The target was the chloroplastic 30S ribosomal protein 3 from Euglenaceae, possibly a single domain of it.

Target sequence: METNFIILRFLWLEKSIAVSLDYSVENNSFPLTEYYFWPQSDAWDDIRIFLENSTWITQSESIYLLNTLTEVINYWQDKNEHDLKNLENAIKLFTRVRFVNS

Starting minibinder sequence: QDPDEITEVFEDPNDPDDIVIVELQLIRGEKEPFPPRYRKNYVLNGVPIDLGNGDYLLIRFQHLSDDPEKFRRKFREVLKKYGLGEVAEEILNQ

Predicted structure:
Amino acid sequence: METNFIILRFLWLEKSIAVSLDYSVENNSFPLTEYYFWPQSDAWDDIRIFLENSTWITQSESIYLLNTLTEVINYWQDKNEHDLKNLENAIKLFTRVRFVNS
Amino acid sequence: QDPDEITEVFEDPNDPDDIVIVELQLIRGEKEPFPPRYRKNYVLNGVPIDLGNGDYLLIRFQHLSDDPEKFRRKFREVLKKYGLGEVAEEILNQ
């Protein structure tokens, strides 16, 4: 029902997973952050800092987003390979985020 | 017909930290206000380009390398691939 919401956007790569926060407006998605990389950098902490500095985002939504981010990172890290099949399985598991693979 | 959204990732097999991400999103018509956008060295995050017909192209371009000459070269090369060479020069202020 809500057409405007904050969503985690992931790039599913072989040696990393990258995440940004986007703002979804109807059928369009607008970036709020750059992509932050894991494990080469601490993407979880980068998203946490953005959420803490974003007073317009409720604490409840921030906690939900960070918990979801933790789950997706752990799922990606637990795979031996990061091929299309494992991405398709992640998409089925995490229906409230966006995955991109070009 | 243009694609509504394209994402490409360019990696250097000899330097895994040299990653380029480009995302192009076509926004059709005057439907909603643009969100805040961000520009810094090596990152363009949702820069809107007015296409002159009521449509906009949003550009996200991110280069992880901190080499400014490499960034400018990659930015030009990648945007030229999509026919945006003149847009790239306008953004780089050349």

Nothing was measured experimentally, and all structures and binding effects here are computational predictions.

Looking at the first step, E23->H/I27->Q, the predicted binding verdict was unfavorable. Both swaps sat on the binder's second strand. E23 had formed a salt bridge with target R9 while hydrogen-bonding to and resting against target Y35, whereas histidine only grazed R9. Binder I27 had lain against target N28 and F30, but the more polar glutamine just brushed N28. The binder shifted, and either the lost charge pair or the lost hydrophobic contact could have been responsible. The starting design remained the reference.

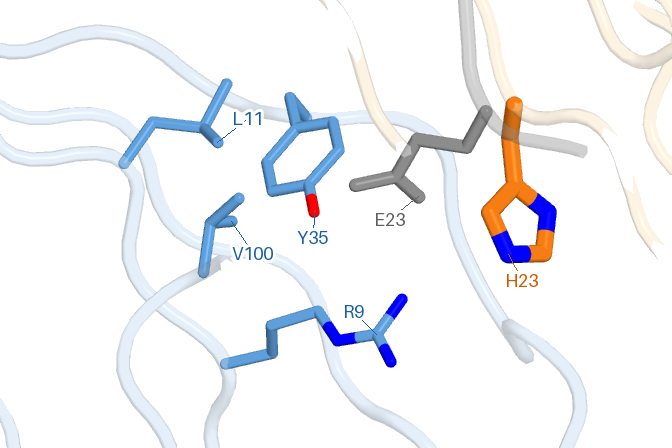
E23->H is shown with target R9, L11, Y35 and V100, with the old side chain in gray, the new one in orange and target residues in blue. Throughout, dashed lines are the polar contacts of just the one model drawn; only those that persist from model to model count as bonds in the text.

The E8->D/I19->F mutant was predicted to bind about as well as the reference. On the binder's second strand, phenylalanine kept the contact I19 had made with target F37 and also reached target L13. On the first strand, D8 lost a marginal touch on target S102, and V9 lost its backbone hydrogen bond to that residue. The hydrophobic patch apparently had room for a ring, but the pair brought no net gain and was dropped.

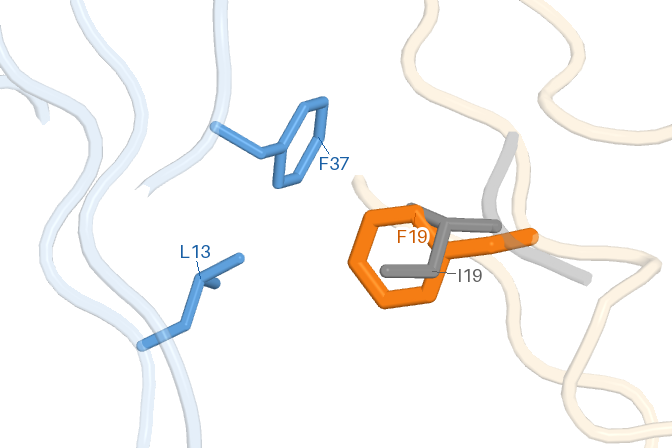
I19->F is shown with target L13 and F37.

For V9->H/E23->W, the computed effect on binding was strongly unfavorable. Binder V9 had leaned on target L13, and E23 had engaged target R9 and Y35. The variant could not be placed reliably on the target, so its contacts were unknown. Replacing a small hydrophobic residue with a polar ring, and an acid with a bulky indole, plausibly spoiled both sites.

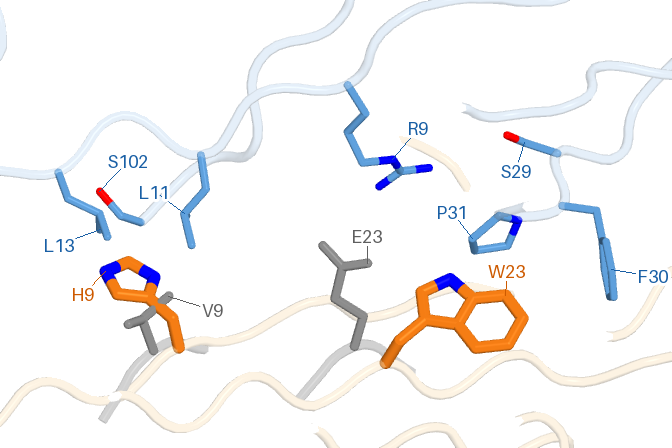
V9->H and E23->W are shown with target R9, L11, L13, S29, F30, P31 and S102.

Basically, K40->Y/Q62->M pushed predicted binding downward. K40, in a binder loop, had paired with target E34, and tyrosine found no lasting partner. On the fifth strand, binder Q62 had rested on target Y35 and hydrogen-bonded to its backbone. Methionine could not make that bond and lay against target E34 and F37 instead. The binder moved, and its R60 also lost a hydrogen bond to Y35. The new packing seemed a poor trade for those polar links.

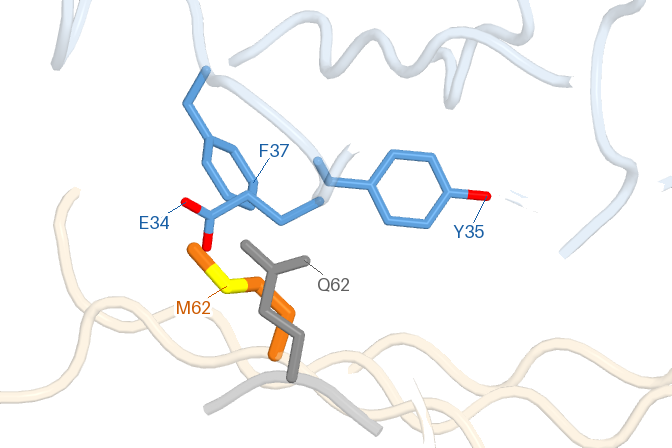
Q62->M is shown with target E34, Y35 and F37.

With E23->I/Q62->M, the predicted verdict was strongly unfavorable. Binder I23 still touched target Y35 but had neither the hydrogen bond to it nor the salt bridge to target R9. Binder M62 only skimmed target E34 and Y35, and the binding position changed again. With both side-chain bonds to Y35 gone, the result suggested that hydrophobic contact alone did not satisfy this region.

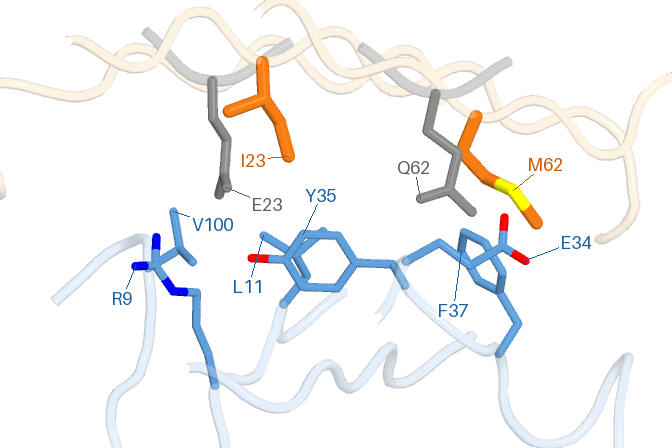
E23->I and Q62->M are shown with target R9, L11, E34, Y35, F37 and V100.

The E30->F/L64->R mutant was expected to bind more avidly than the reference. Both swaps were in binder loops. E30 had made no stable contact, whereas the new phenylalanine settled against the target's own F30. Binder R64 kept the leucine's contact with target F37 and added a hydrogen bond to target S41, a combination suited to arginine's long stem and polar tip. The binder repositioned, gaining a backbone hydrogen bond from its R28 to target N28 and losing the salt bridge from its K40 to target E34. Either swap could have driven the gain, and the pair became the new reference.

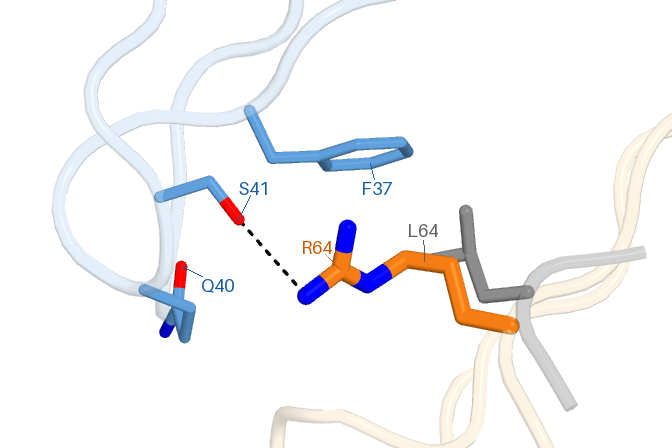
L64->R is shown with target F37, Q40 and S41.

The computed effect of D17->F/Q25->R on binding was favorable. In a binder loop, F17 lay against target Q40 as the aspartate had. On the second strand, R25 kept the glutamine's hydrogen bond to the backbone of target S29, added a salt bridge to target D22, and rested against target R9 and P31. The pairing with D22 may have outweighed the nearby positive charge of R9, although F17 could also have contributed. Both swaps were carried forward.

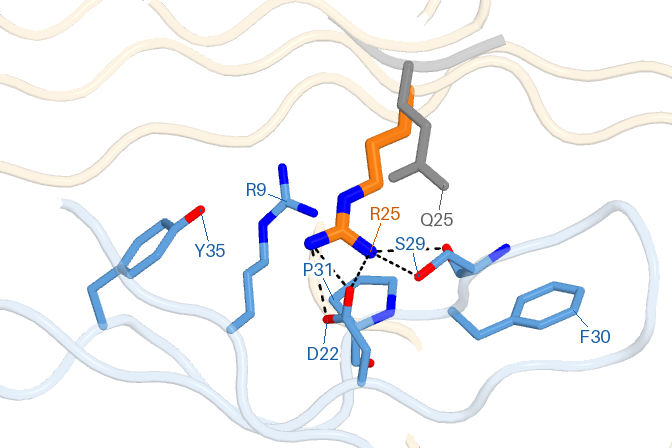
Q25->R is shown with target R9, D22, S29, F30, P31 and Y35.

Basically, G52->D/F75->L left predicted binding about where it was. Neither binder position, one in a loop and one in the first helix, held a contact with the target before or after. Binder F34 lost its contact with target F30 at no evident cost. The reference stayed unchanged.

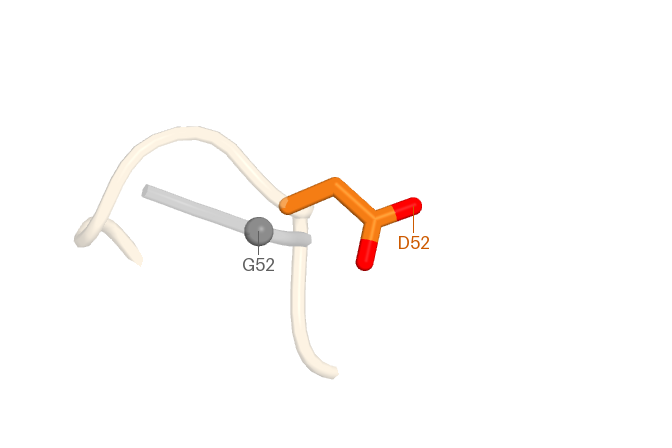
G52->D is shown, with no target residue near enough to draw.

Looking at L26->P/K81->R, the predicted verdict was neutral. Position 26, on the binder's second strand, only brushed target N28 as either leucine or proline. Position 81, in the first helix, stayed clear of the target. Proline often disrupts strands, but it appeared to be tolerated here. Neither swap was kept.

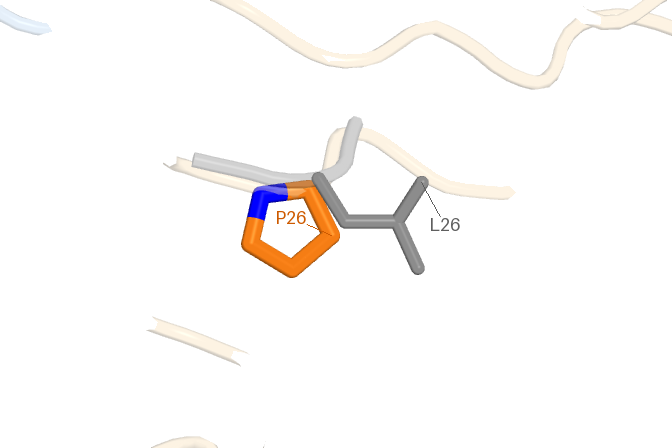
L26->P is shown, with no target residue in drawing range.

The L26->P/G85->E mutant was likewise expected to bind much as the reference did. Binder P26 again grazed target N28, and position 85 in the second helix made no lasting contact with or without the acid. This reinforced the impression that side chain 26 mattered little, and the reference was retained.

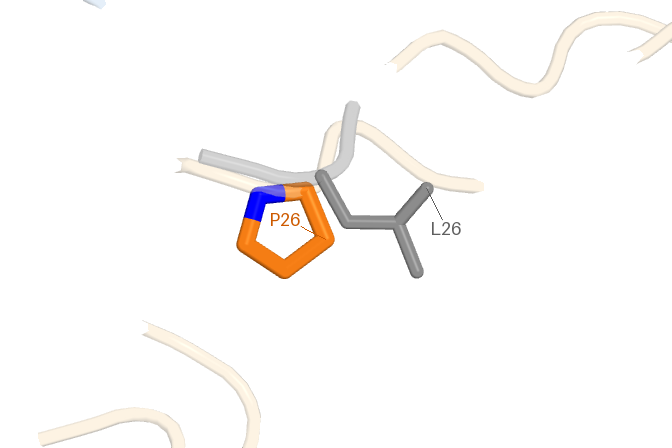
L26->P is shown on its own, since no target residue lies close enough.

For I27->V/L51->P, the modelled effect on binding was favorable. Binder V27 kept the isoleucine's contacts with target N28 and F30, while loop position 51 remained out of contact. The gains came elsewhere as the binder resettled. Its R37 hydrogen-bonded to the backbone of target L32, its R39 formed a salt bridge with target E34, and its Y42 lay against E34, although binder E11 and P16 loosened from target L13 and K15. A smaller side chain or a stiffer loop might have allowed the move, but the local contacts did not explain it. This design became the reference.

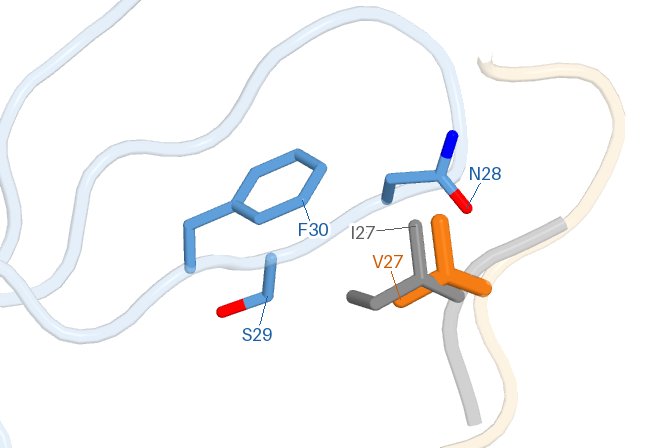
I27->V is shown with target N28, S29 and F30.

Basically, E5->A/V27->A pushed predicted binding downward. E5, on the binder's first strand, had formed salt bridges with target R9 and R98, and alanine only grazed R9. Binder A27 lost target F30 and scarcely reached N28. Each truncation removed a plausible anchor, so their costs could not be separated.

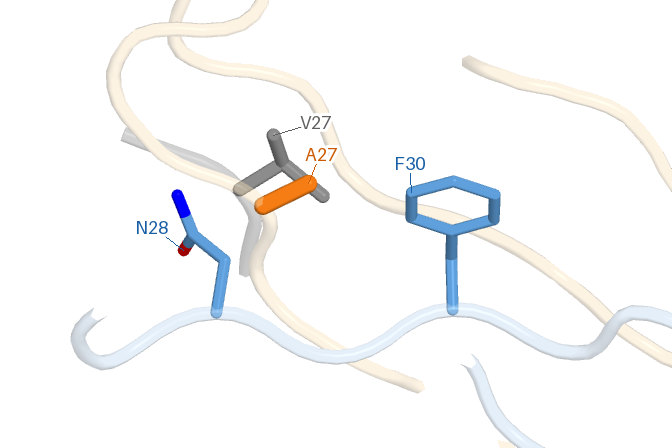
V27->A is shown with target N28 and F30.

With T7->G/R64->E, the predicted verdict was unfavorable. T7, on the binder's first strand, had rested on target V100, and glycine left that contact empty. Binder E64 still touched target F37 but lost the hydrogen bond to S41 and brought a negative charge near target E34. Repulsion there, lost packing or a more flexible strand could each have contributed.

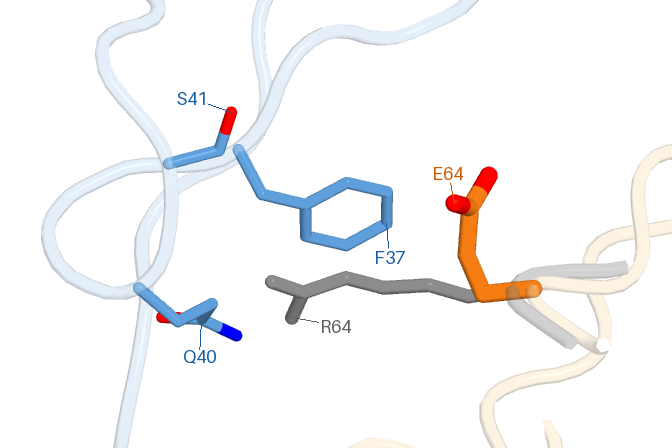
R64->E is shown with target F37, Q40 and S41.

The P16->N/L44->Y mutant was expected to bind less avidly than the reference. In a binder loop, N16 gave up the proline's faint contact with target K15. On the fourth strand, Y44 met target P31 as the leucine had. However, binder R37, R39 and Y42 all lost their holds on target L32 and E34. The larger ring may have displaced this neighboring surface, though the loop swap could not be excluded.

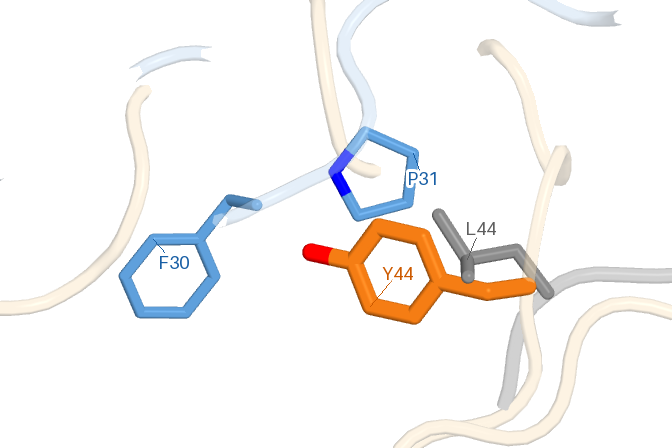
L44->Y is shown with target F30 and P31.

The computed effect of R25->E/F30->P on binding was strongly unfavorable. Binder E25 kept the hydrogen bond to the backbone of target S29 but lost the bond to its side chain and the salt bridge to target D22. Binder P30 no longer reached target F30. An acid gained no pairing with target R9 here, which suggested that D22 was the charge to match. Losing the aromatic contact may have added to the damage.

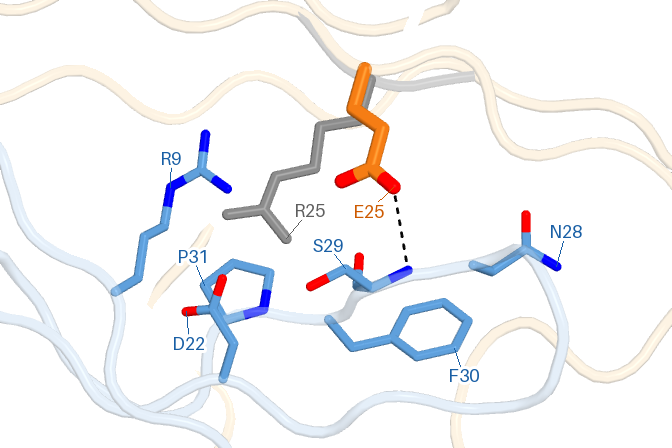
R25->E is shown with target R9, D22, N28, S29, F30 and P31.

Basically, D2->N/E23->L pushed predicted binding sharply downward. Near the binder's N-terminus, neutral N2 lost the salt bridge to target R98. Binder L23 held neither target R9 nor Y35, and the salt bridges from binder E5 to target R98 and binder R25 to target D22 also disappeared. The charged network seemed to depend on its members supporting one another.

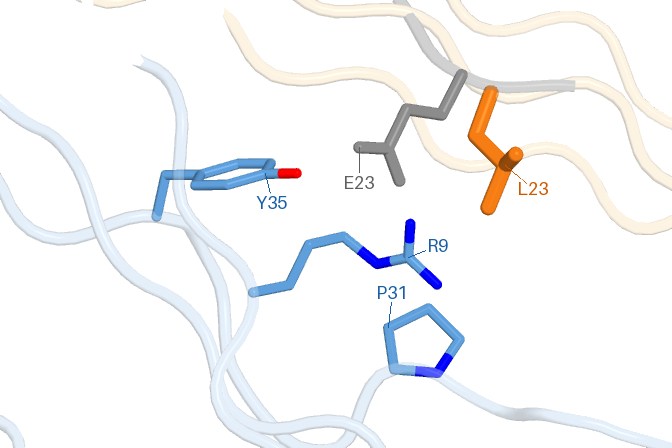
E23->L is shown with target R9, P31 and Y35.

Looking at V27->T/R28->T, the predicted verdict was strongly unfavorable. At the end of the binder's second strand, V27 had lain against target N28 and F30, and R28 had made a backbone hydrogen bond to N28. No trustworthy complex emerged for the variant. Threonine resembles valine in shape, so its hydroxyl may have suited the aromatic surface poorly, but the loss of the arginine could equally have mattered.

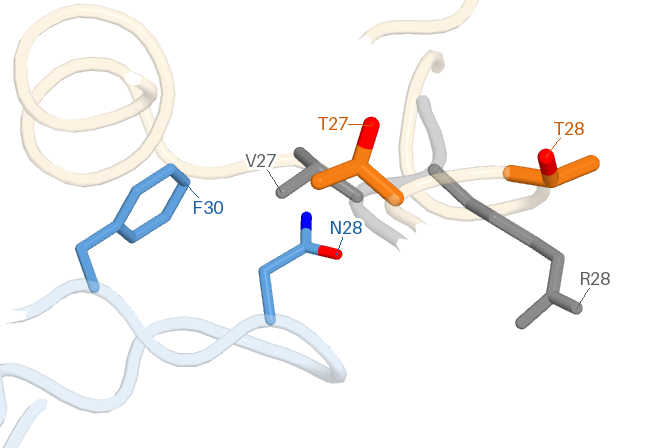
V27->T and R28->T are shown laid onto the earlier design's pose, with target N28 and F30.

The E11->R/Y42->L mutant was predicted to bind less avidly than the reference. On the binder's first strand, E11 had had no stable partner, and arginine only brushed target L13 and E14. On the fourth strand, leucine lost the tyrosine's contact with target E34, and binder Q62 lost its hydrogen bond to the same residue. Weaker support around E34 was a plausible cause.

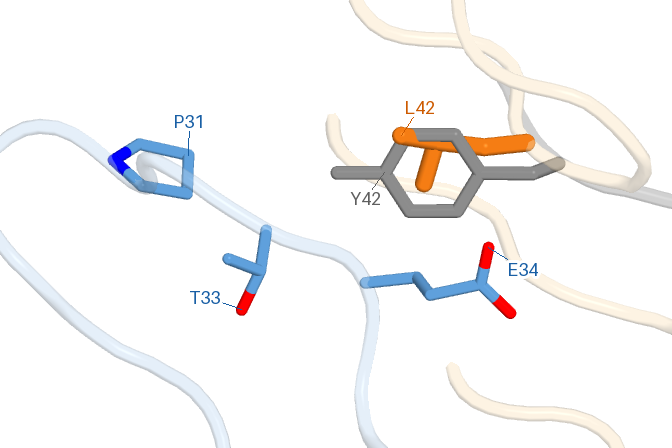
Y42->L is shown with target P31, T33 and E34.

For E5->R/F30->Y, the modelled effect on binding was unfavorable. Binder R5 gave up the salt bridges to target R9 and R98 and sat against the like-charged R9, although it gained bonds to target D22 and S29. Binder D2 also lost target R98. Binder Y30 kept the contact with target F30 and added target V25, so the charge reversal seemed the likelier cause, without being tested alone.

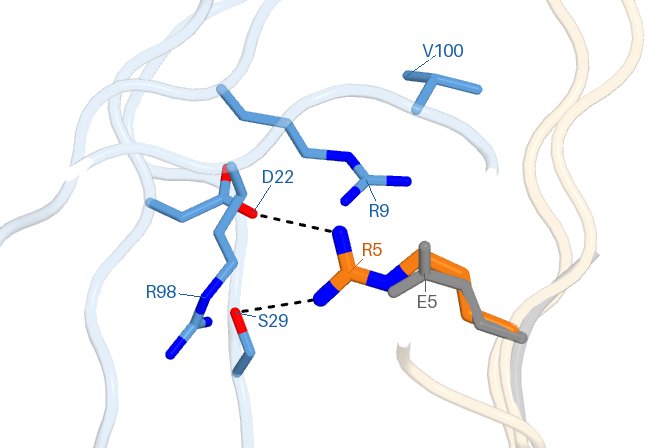
E5->R is shown with target R9, D22, S29, R98 and V100.

The best design overall came from the eleventh step and carried D17->F/Q25->R/I27->V/E30->F/L51->P/L64->R. It was predicted to bind far better than the start, with a confidently modelled interface.

Final sequence: QDPDEITEVFEDPNDPFDIVIVELRLVRGFKEPFPPRYRKNYVLNGVPIDPGNGDYLLIRFQHRSDDPEKFRRKFREVLKKYGLGEVAEEILNQ

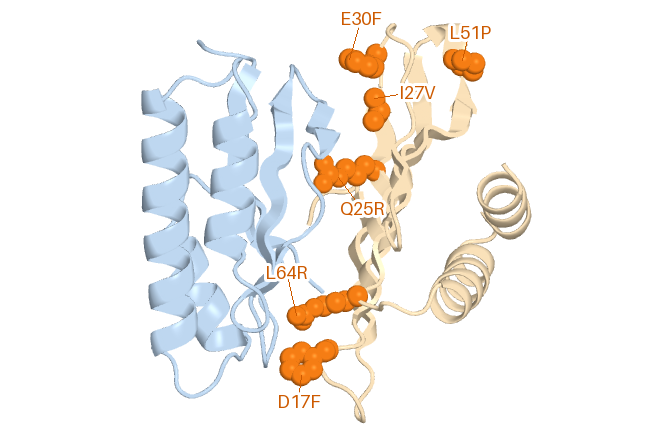
The whole final complex is shown with the target in pale blue, the binder in pale orange and the side chains that differ from the start as orange spheres.

Because swaps came in pairs, the preferences at single positions were inferences. The predictions favored acids at binder positions 2, 5 and 23, facing target R9 and R98, with E23 also bonding to target Y35. Beside these they favored arginine at 25 for target D22 and S29. Around target F30 they favored a compact, branched hydrophobic residue at binder 27 and an aromatic ring at 30, and at target F37 and S41 they favored binder R64.

In the best model, binder T7, V9, I19 and I21 covered target V100, L13, F37 and L11, and binder L44 rested on target P31. Binder R37, R39, Y42, R60 and Q62 held the target stretch from L32 to Y35, largely through polar bonds. The predictions argued most consistently against replacing binder E23, since every variant lacking it fared worse. They also disfavored designs with acids at 25 or 64, no acid at 5, methionine at 62, or a polar or very small residue at 27, while swaps in the binder's helices came with no apparent gain.